Nanobody mutations against a bacterial aspartate aminotransferase

The starting design was a 117-residue nanobody (VHH) that had no reliable modelled position on its target, a bacterial aspartate transaminase (aminotransferase). All structures and outcomes here were computed, so statements about binding are predictions without measured affinities behind them.

Target sequence: MPEGAFYVYPNIAGLLGQTSPNGKTIETDDDFVSYLLESQGVATVQGSAFGLSPHFRISYATGTDVLEDAMERITKACAALS

Starting nanobody: EVQLVESGGGLVQPGGSLRLSCAASGGDLTKYGMGWFRQAPGKEREFVAAIFKNGGMTAYADSVKGRFTISADNSKNTAYLQMNSLKPEDTAVYYCAKLSIVRHFDWGQGTLVTVSS

Predicted complex (target, then binder):
């Protein structure tokens, strides 16, 4: 039985209240997941979908290179928040 | 050009603690993240922890959650990984990485952590 797929669950509590370049305030993990998809094309799963707000889930089941690419895109999205 | 220097590795008994440091020359950590990865012999490099936006967002691999804490001191351009309750399976070379806006990570040379009785 797998111990779990390869997931990371970043905690975004410290980002809540910040505003995207599109003028939207990030108030929930749903908001952040939408922002990440719109700004960087990274599809992730909001924590509300699995009962762990304010987190989101990144899958990298095929290897850490997928996670590294996602982390680069997430870095860019976070740097743009104000 | 960014250089990353890891330090703090060593030999420790199971249950012990170590604090890793990753000092970056250049860059602005308020705009970028820092991450820790590790590679055990014969295995692929795996994610350990990351910190973004001066602690606004943190992430941990399930295997270290609750035992490891990542932090950063932006005035020193340095990230830290506090490792508690160490287990033999934590034995690996630990690499820090500057998580860049441009598609690439800057990697350090690695610091060896050995957890053994």
């Amino acid at each position: 039985m797998p111990e779990g797929a390869f997931y990371v669950y970043p905690n975004i509590a410290g980002l809540l209240g910040q505003t995207s370049p599109n003028g939207k305030t990030i108030e929930t993990d749903d908001d952040f997941v939408s922002y990440l998809l719109e700004s960087q094309g990274v599809a992730t799963v909001q924590g509300s979908a699995f009962g762990l707000s304010p987190h989101f889930r990144i899958s990298y089941a095929t290897g850490t290179d997928v996670l590294e690419d996602a982390m680069e895109r997430i870095t860019k999205a976070c740097a743009a928040l104000s | 050009e960014v250089q990353l220097v890891e330090s703090g590795g060593g030999l420790v008994q199971p249950g012990g603690s170590l604090r890793l440091s990753c000092a970056a020359s250049g860059g602005d950590l308020t705009k970028y993240g820092m991450g820790w990865f590790r590679q055990a012999p014969g295995k692929e490099r795996e994610f350990v922890a990351a910190i973004f936006k001066n602690g606004g967002m943190t992430a941990y691999a399930d295997s270290v959650k609750g035992r490891f804490t990542i932090s950063a001191d932006n005035s020193k351009n340095t990230a830290y990984l506090q490792m508690n309750s160490l287990k033999p399976e934590d034995t690996a070379v630990y690499y820090c990485a500057k998580l860049s806006i441009v598609r690439h990570f800057d990697w350090g040379q690695g610091t060896l952590v050995t957890v053994s009785s």

Numbering runs sequentially along each chain rather than following an antibody scheme. Each trial mutated the best nanobody so far, called the template, and was compared with it.

1. S100Q lengthened a polar side chain in CDR3, where Ser100 had no contacts that could be assigned. The variant ranked worse and was dropped. It too lacked a dependable pose, leaving no structural explanation.

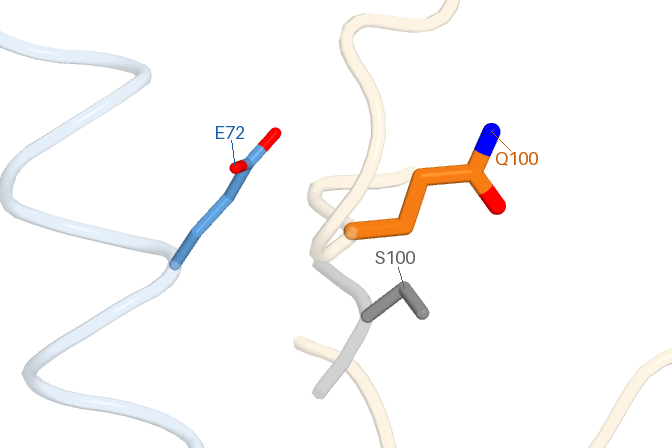
S100Q near target Glu72, with the old side chain gray, the new one orange and target residues blue. Each close-up shows one of several predicted models, with close polar atoms joined by dashes; only those that persist from model to model count as bonds in the text.

2. T58Y put an aromatic ring in CDR2, replacing a threonine with no assignable partner. The calculation favored it, and it became the template. The nanobody now had a defined pose, with Tyr58 lying against Asn11 in a target loop and hydrogen bonding to it, including backbone to backbone. The larger side chain probably helped settle this pairing.

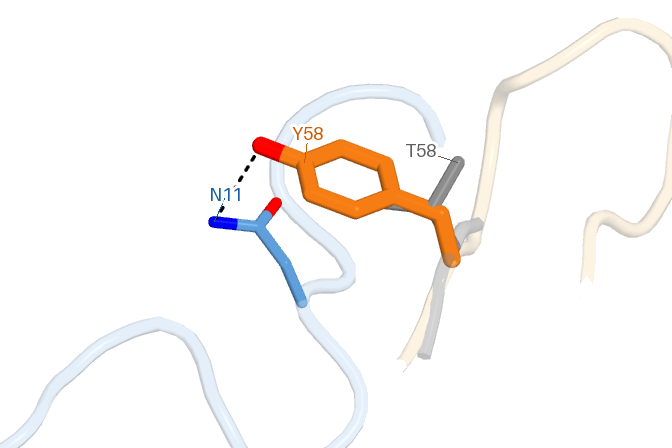
T58Y with target Asn11.

3. Y32T, F52Y and R103W altered all three CDRs. Tyr32 had grazed target Thr75, Phe52 had rested on target Met71 and Thr75, and Arg103 had brushed target Glu72. The combination ranked far worse, and its pose became uncertain. A hydroxyl at 52 may have suited the methionine surface poorly, but no mutation was isolated.

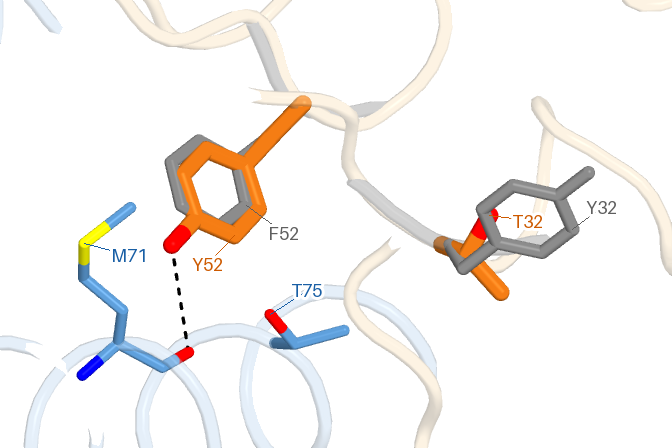
F52Y and Y32T with target Met71 and Thr75.

4. R103Y and F105Y placed two tyrosines in CDR3. Arg103 had only skimmed target Glu72, while Phe105 had lain along the helix bearing target Glu68, Met71 and Glu72. The pair was strongly disfavored by the calculation. No clear pose remained to show which tyrosine was responsible.

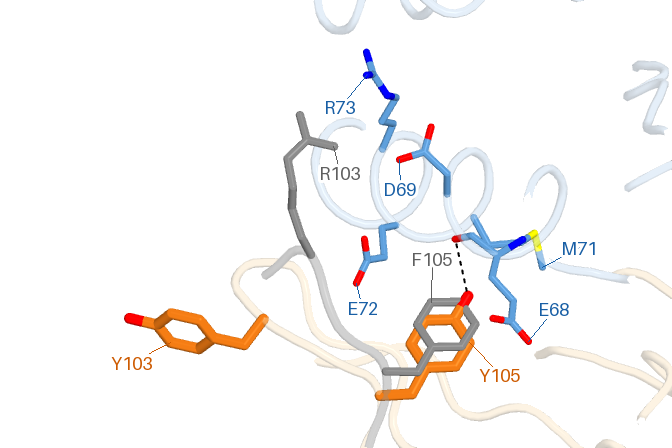
F105Y and R103Y with target Glu68, Asp69, Met71, Glu72 and Arg73.

5. Y58Q and F105H replaced the ring bonded to target Asn11 and the ring covering target Glu68, Met71 and Glu72. The result ranked about level, so the template stayed. Gln58 kept only the backbone bond, and His105 found no lasting partner. Binder Val102 gained contact with target Glu68 and a backbone hydrogen bond to Glu72, which may have offset those losses and others at binder Met57 and Ile101.

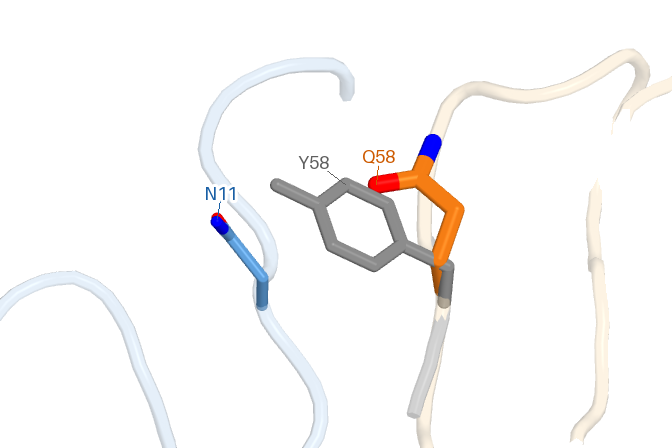
Y58Q with target Asn11.

6. Y58I, V102S and F105A came next. Tyr58 had held target Asn11, Val102 had no consistent contact, and Phe105 had covered target Glu68, Met71 and Glu72. This set was far inferior by the score and could not be placed reliably. Losing both rings and a nonpolar valine may have been too much at once.

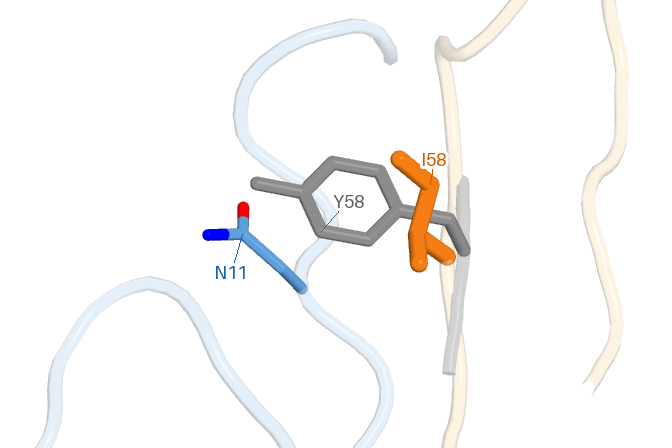
Y58I with target Asn11.

7. M57Y changed a CDR2 methionine nestled among target Pro10, Ile12, Leu15, Phe32, Phe56, Ile74 and Cys78. It was predicted to diminish binding sharply. The defined pose disappeared, probably because this hydrophobic pocket accommodated a flexible chain more readily than a rigid ring with a polar tip.

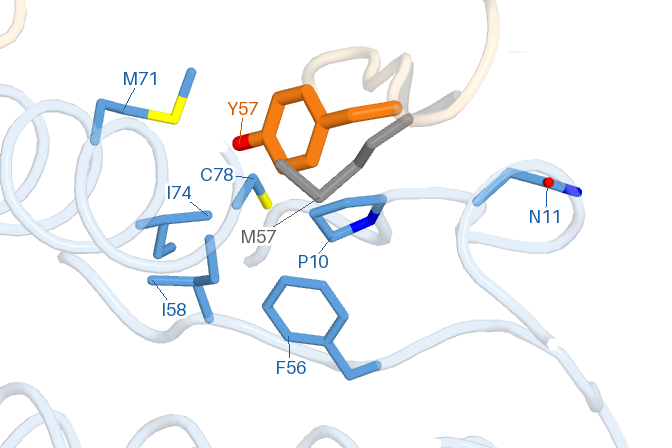
M57Y with target Pro10, Asn11, Phe56, Ile58, Met71, Ile74 and Cys78.

8. G56A added a methyl group where Gly56 had made backbone hydrogen bonds with target Gly14 and Leu15, and I101T altered a residue resting on target Thr75 and Lys76. The pair ranked better and was carried forward. Ala56 kept the Gly14 bond and lay against both Gly14 and Leu15, while Thr101 retained the isoleucine's partners. Binder Lys53 lost contact with Leu15. The methyl's added packing was a plausible benefit, though neither mutation was tried alone.

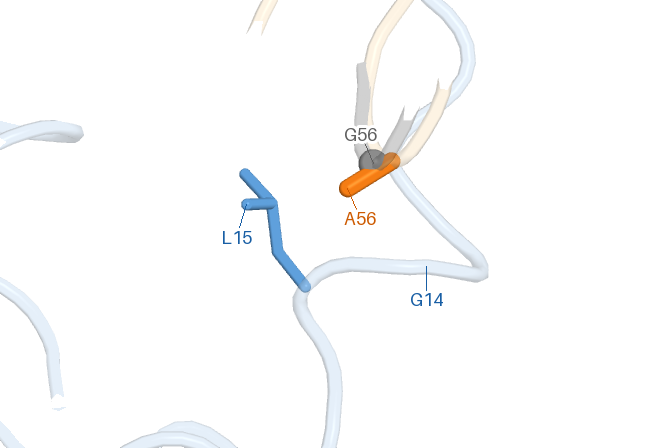
G56A with target Gly14 and Leu15.

9. Y58V, R103V and F105D replaced the tyrosine at target Asn11, the arginine grazing target Glu72, and the phenylalanine on target Glu68 and Glu72. The calculation heavily disfavored them. Val58 kept just the backbone bond, Asp105 had no stable contact, and binder Thr101 and Trp107 lost their hold on the helix. Val103 reached target Glu68, Asp69 and Glu72, but an aspartate near this acidic patch was probably repelled.

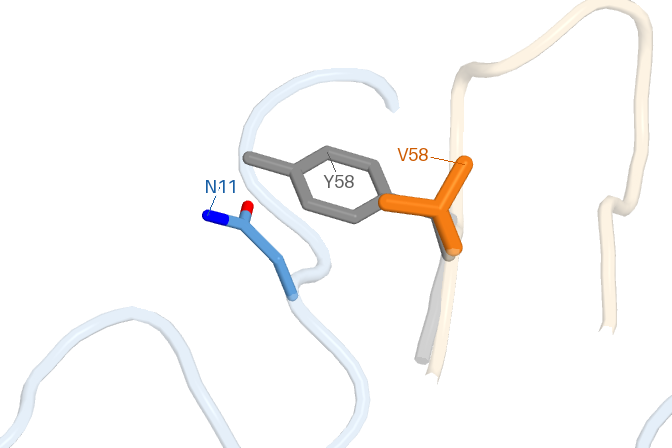
Y58V with target Asn11.

10. N54G and V102I changed two peripheral residues: Asn54 had no persistent contact, and Val102 had just reached target Glu72. Together they were superior by the score and became the template. Neither new residue touched the target steadily. Binder Lys31 and Tyr32 gained target Ala79, and binder Leu99 gained Met71, while binder Phe52 lost Thr75. The benefit was probably indirect, through loop shape.

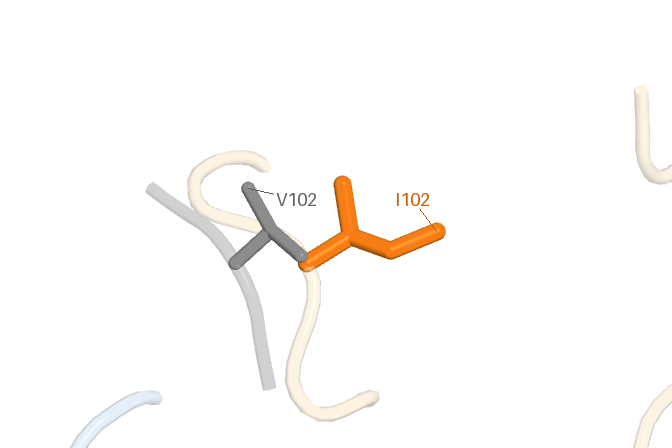
V102I, with no target residue close enough to be drawn.

11. S100R and F105I replaced a serine lightly touching target Glu72 and Thr75 and the ring on target Glu68, Met71 and Glu72. The variant ranked much worse. Arg100 formed no salt bridge, and Ile105 kept the glutamates but lost Met71. Contacts shifted elsewhere too, with binder Lys31 and Tyr32 leaving target Ala79, suggesting a less favorable seating.

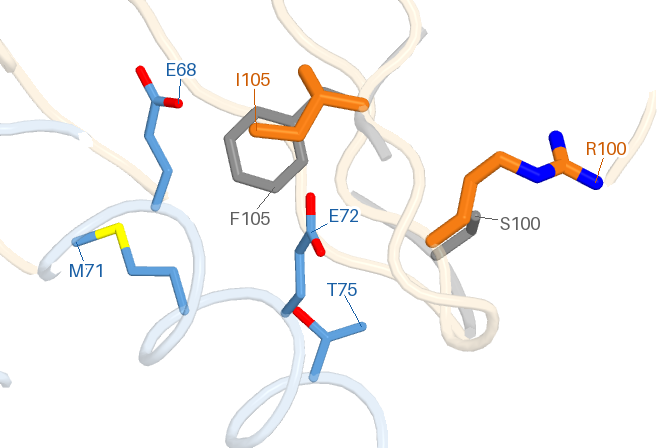
F105I and S100R with target Glu68, Met71, Glu72 and Thr75.

12. K53D reversed the charge of a CDR2 lysine that had hydrogen bonded to target Gln18 and the backbones of Cys78 and Leu81. F105S removed the ring from target Glu68, Met71 and Glu72. Predicted binding diminished greatly, and the pose was no longer trustworthy. Lysine can donate hydrogen bonds to exposed carbonyls at a helix end, which aspartate cannot, although F105S may have contributed.

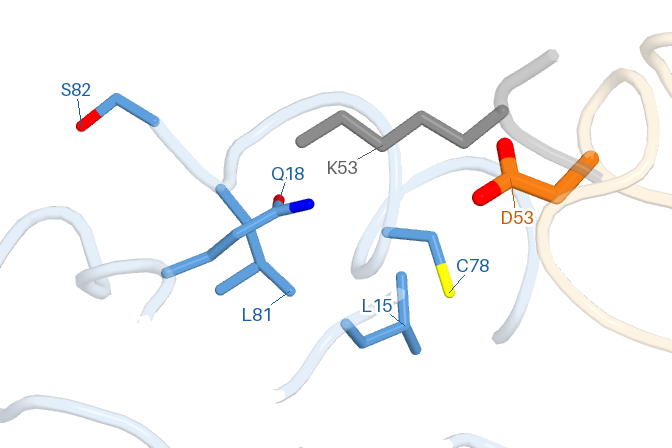
K53D with target Leu15, Gln18, Cys78, Leu81 and Ser82.

13. K31Y, F52V and H104G changed residues that had respectively touched target Ala79, rested on Met71 and grazed Glu72. The trio was predicted to boost binding and became the template. Tyr31 had no regular partner, Val52 sat against target Thr75 and Cys78, and the Gly104 backbone hydrogen bonded to Glu72. Smaller residues at 52 and 104 may have fitted the helix better, despite some contacts lost elsewhere, but the credit could not be divided.

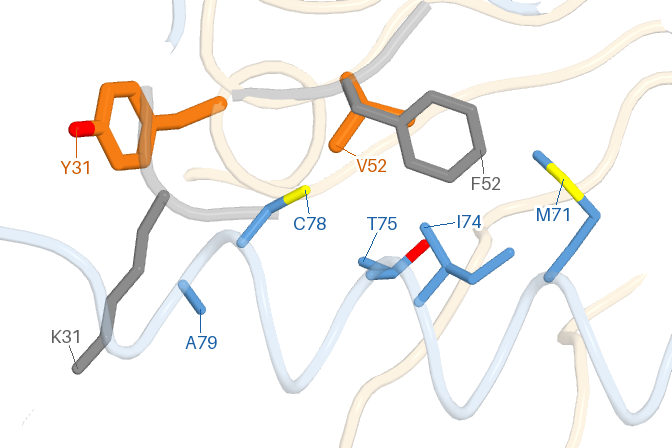
F52V and K31Y with target Met71, Ile74, Thr75, Cys78 and Ala79.

14. K53S, Y58R and S100N replaced the lysine bonded to target Gln18, Cys78 and Leu81, the tyrosine at target Asn11, and a serine skimming target Glu72. They were markedly inferior by the score. Asn100 gained target Thr75, but Arg58 kept only the backbone bond and Ser53 made only glancing contacts. Serine was probably too short to reach the lysine's hydrogen-bond partners.

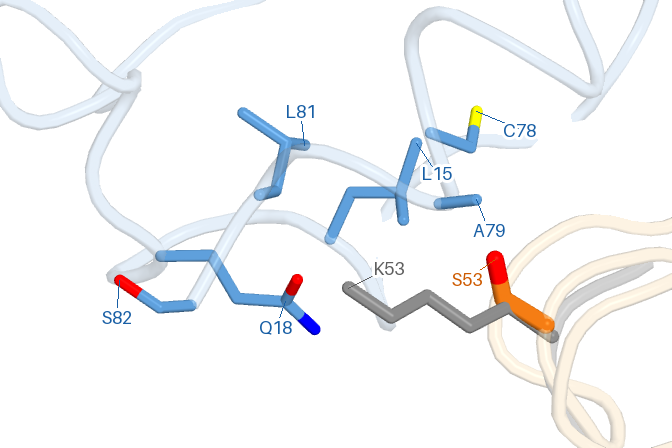
K53S with target Leu15, Gln18, Cys78, Ala79, Leu81 and Ser82.

15. V52N, K53Q and F105D altered the valine on target Thr75 and Cys78, the lysine bonded to target Gln18, Cys78 and Leu81, and the ring on target Glu68 and Glu72. This variant ranked far below the template, with no dependable placement. Lost nonpolar packing, a lost positive charge and an acid facing acids could each have mattered.

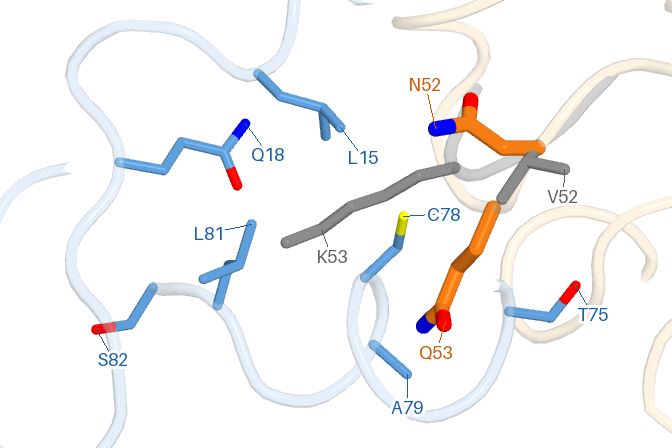
K53Q and V52N overlaid on the template's pose, with target Leu15, Gln18, Thr75, Cys78, Ala79, Leu81 and Ser82.

16. I102M, G104I and F105Y all lay near target Glu72, which Ile102 had brushed, Gly104 had hydrogen bonded, and Phe105 had covered along with Glu68. The calculation disfavored them by a wide margin. Met102 stayed marginal, and Tyr105 added a hydrogen bond to the Glu68 backbone. However, Ile104 lost the glycine's bond, binder Thr101 left target Thr75, and binder Trp107 left Glu68. Bulk at 104 may have displaced the loop.

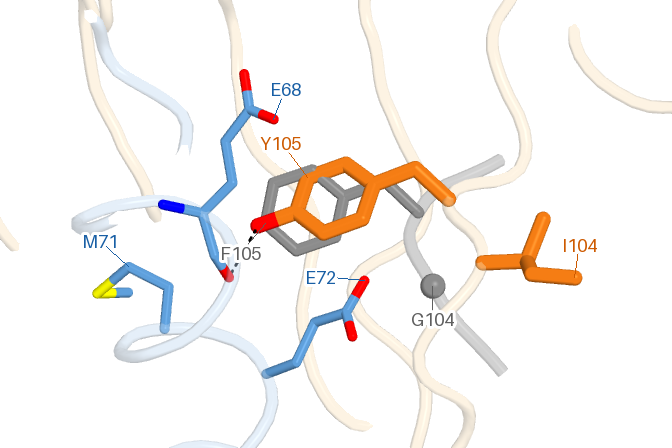
F105Y and G104I with target Glu68, Met71 and Glu72.

17. V52T, K53S and A59V changed CDR2, where Val52 had met target Thr75 and Cys78, Lys53 had bonded to target Gln18, Cys78 and Leu81, and Ala59 had rested on target Pro10. The set was predicted to diminish binding severely, and no convincing pose emerged. Shortening the lysine was again a suspect, alongside added polarity at 52 and bulk at 59.

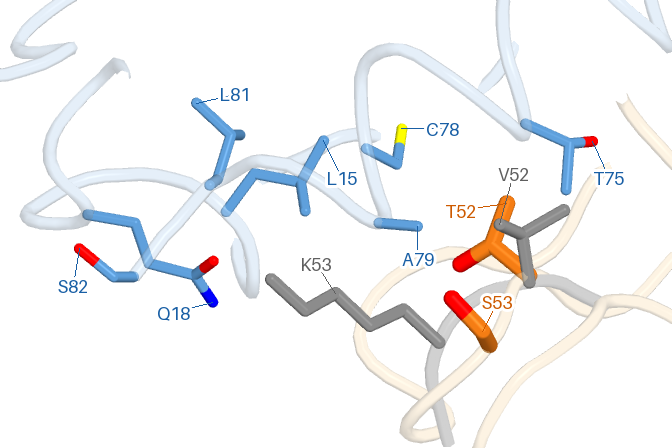
K53S and V52T overlaid on the template's pose, with target Leu15, Gln18, Thr75, Cys78, Ala79, Leu81 and Ser82.

18. M57F replaced the methionine enclosed by target Pro10, Ile12, Leu15, Phe56 and Ile74. It ranked worse. Phe57 kept all those partners and added target Met71, so lost contacts did not explain the result. As with tyrosine, a rigid ring probably fitted less comfortably.

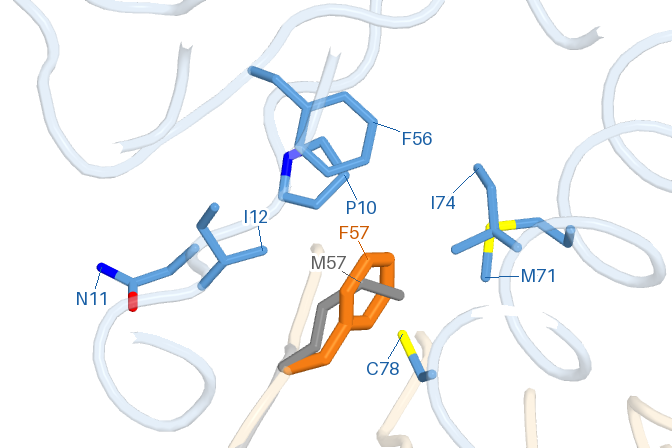
M57F with target Pro10, Asn11, Ile12, Phe56, Met71, Ile74 and Cys78.

19. Y58F, T101N and F105L changed the residues on target Asn11, on Thr75 and Lys76, and on Glu68 and Glu72, respectively. The score was essentially unchanged, and the template stayed. Phe58 kept the packing and backbone bond, Asn101 only grazed Glu72, and Leu105 had no steady partner. Binder Gly104 and Trp107 lost their contacts too, but a new salt bridge from binder Arg103 to target Asp69 may have compensated.

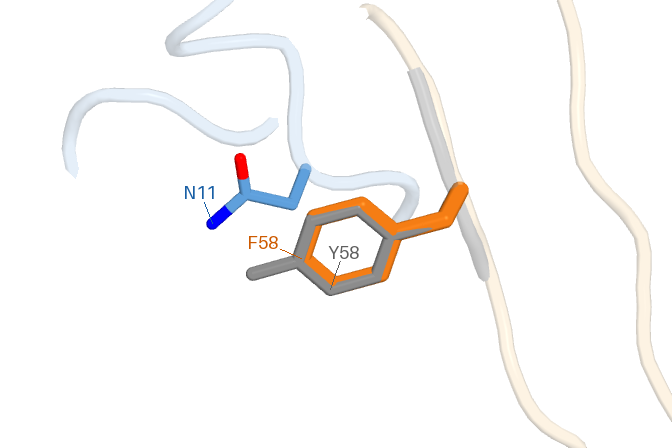
Y58F with target Asn11.

The best design came from trial 13 and ranked far better than the start, with a confidently modelled interface. It carried K31Y, F52V, N54G, G56A, T58Y, I101T, V102I and H104G.

Final nanobody: EVQLVESGGGLVQPGGSLRLSCAASGGDLTYYGMGWFRQAPGKEREFVAAIVKGGAMYAYADSVKGRFTISADNSKNTAYLQMNSLKPEDTAVYYCAKLSTIRGFDWGQGTLVTVSS

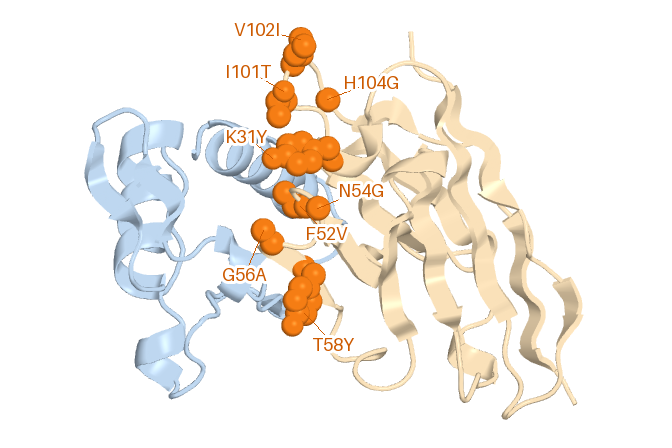
The final complex, with the target pale blue, the binder pale orange and side chains differing from the start as orange spheres.

On this target, the predictions favored an interface centered on CDR2. Binder position 57 called for flexible, nonpolar methionine in the pocket around target Ile12, Leu15, Phe56 and Ile74, and both aromatic replacements ranked worse. Small Ala56 and Ala59 lay against target Gly14 and Pro10. Position 58 paired its backbone with target Asn11, where tyrosine beat threonine, while phenylalanine and glutamine appeared in variants that ranked level. Compact Val52 met target Thr75 and Cys78, and Lys53 supplied a long hydrogen-bond donor at that helix's end. Every variant replacing the lysine ranked far worse, though each carried other mutations.

Further along the helix, the favored design set binder Leu99 and Thr101 against target Thr75, and Gly104 and Phe105 against Glu72. Framework Phe37, Arg45 and Trp107 surrounded target Glu68, with Arg45 forming a salt bridge, and framework Phe47 covered target Val8 and Leu67. Phe105 seemed replaceable when other CDR3 contacts formed. The predictions argued most directly against rings at 57 and, from combined mutations only, against shortening Lys53, adding polarity at 52, placing a bulky branched residue at 104, or putting an acid at 105 beside the target's glutamates.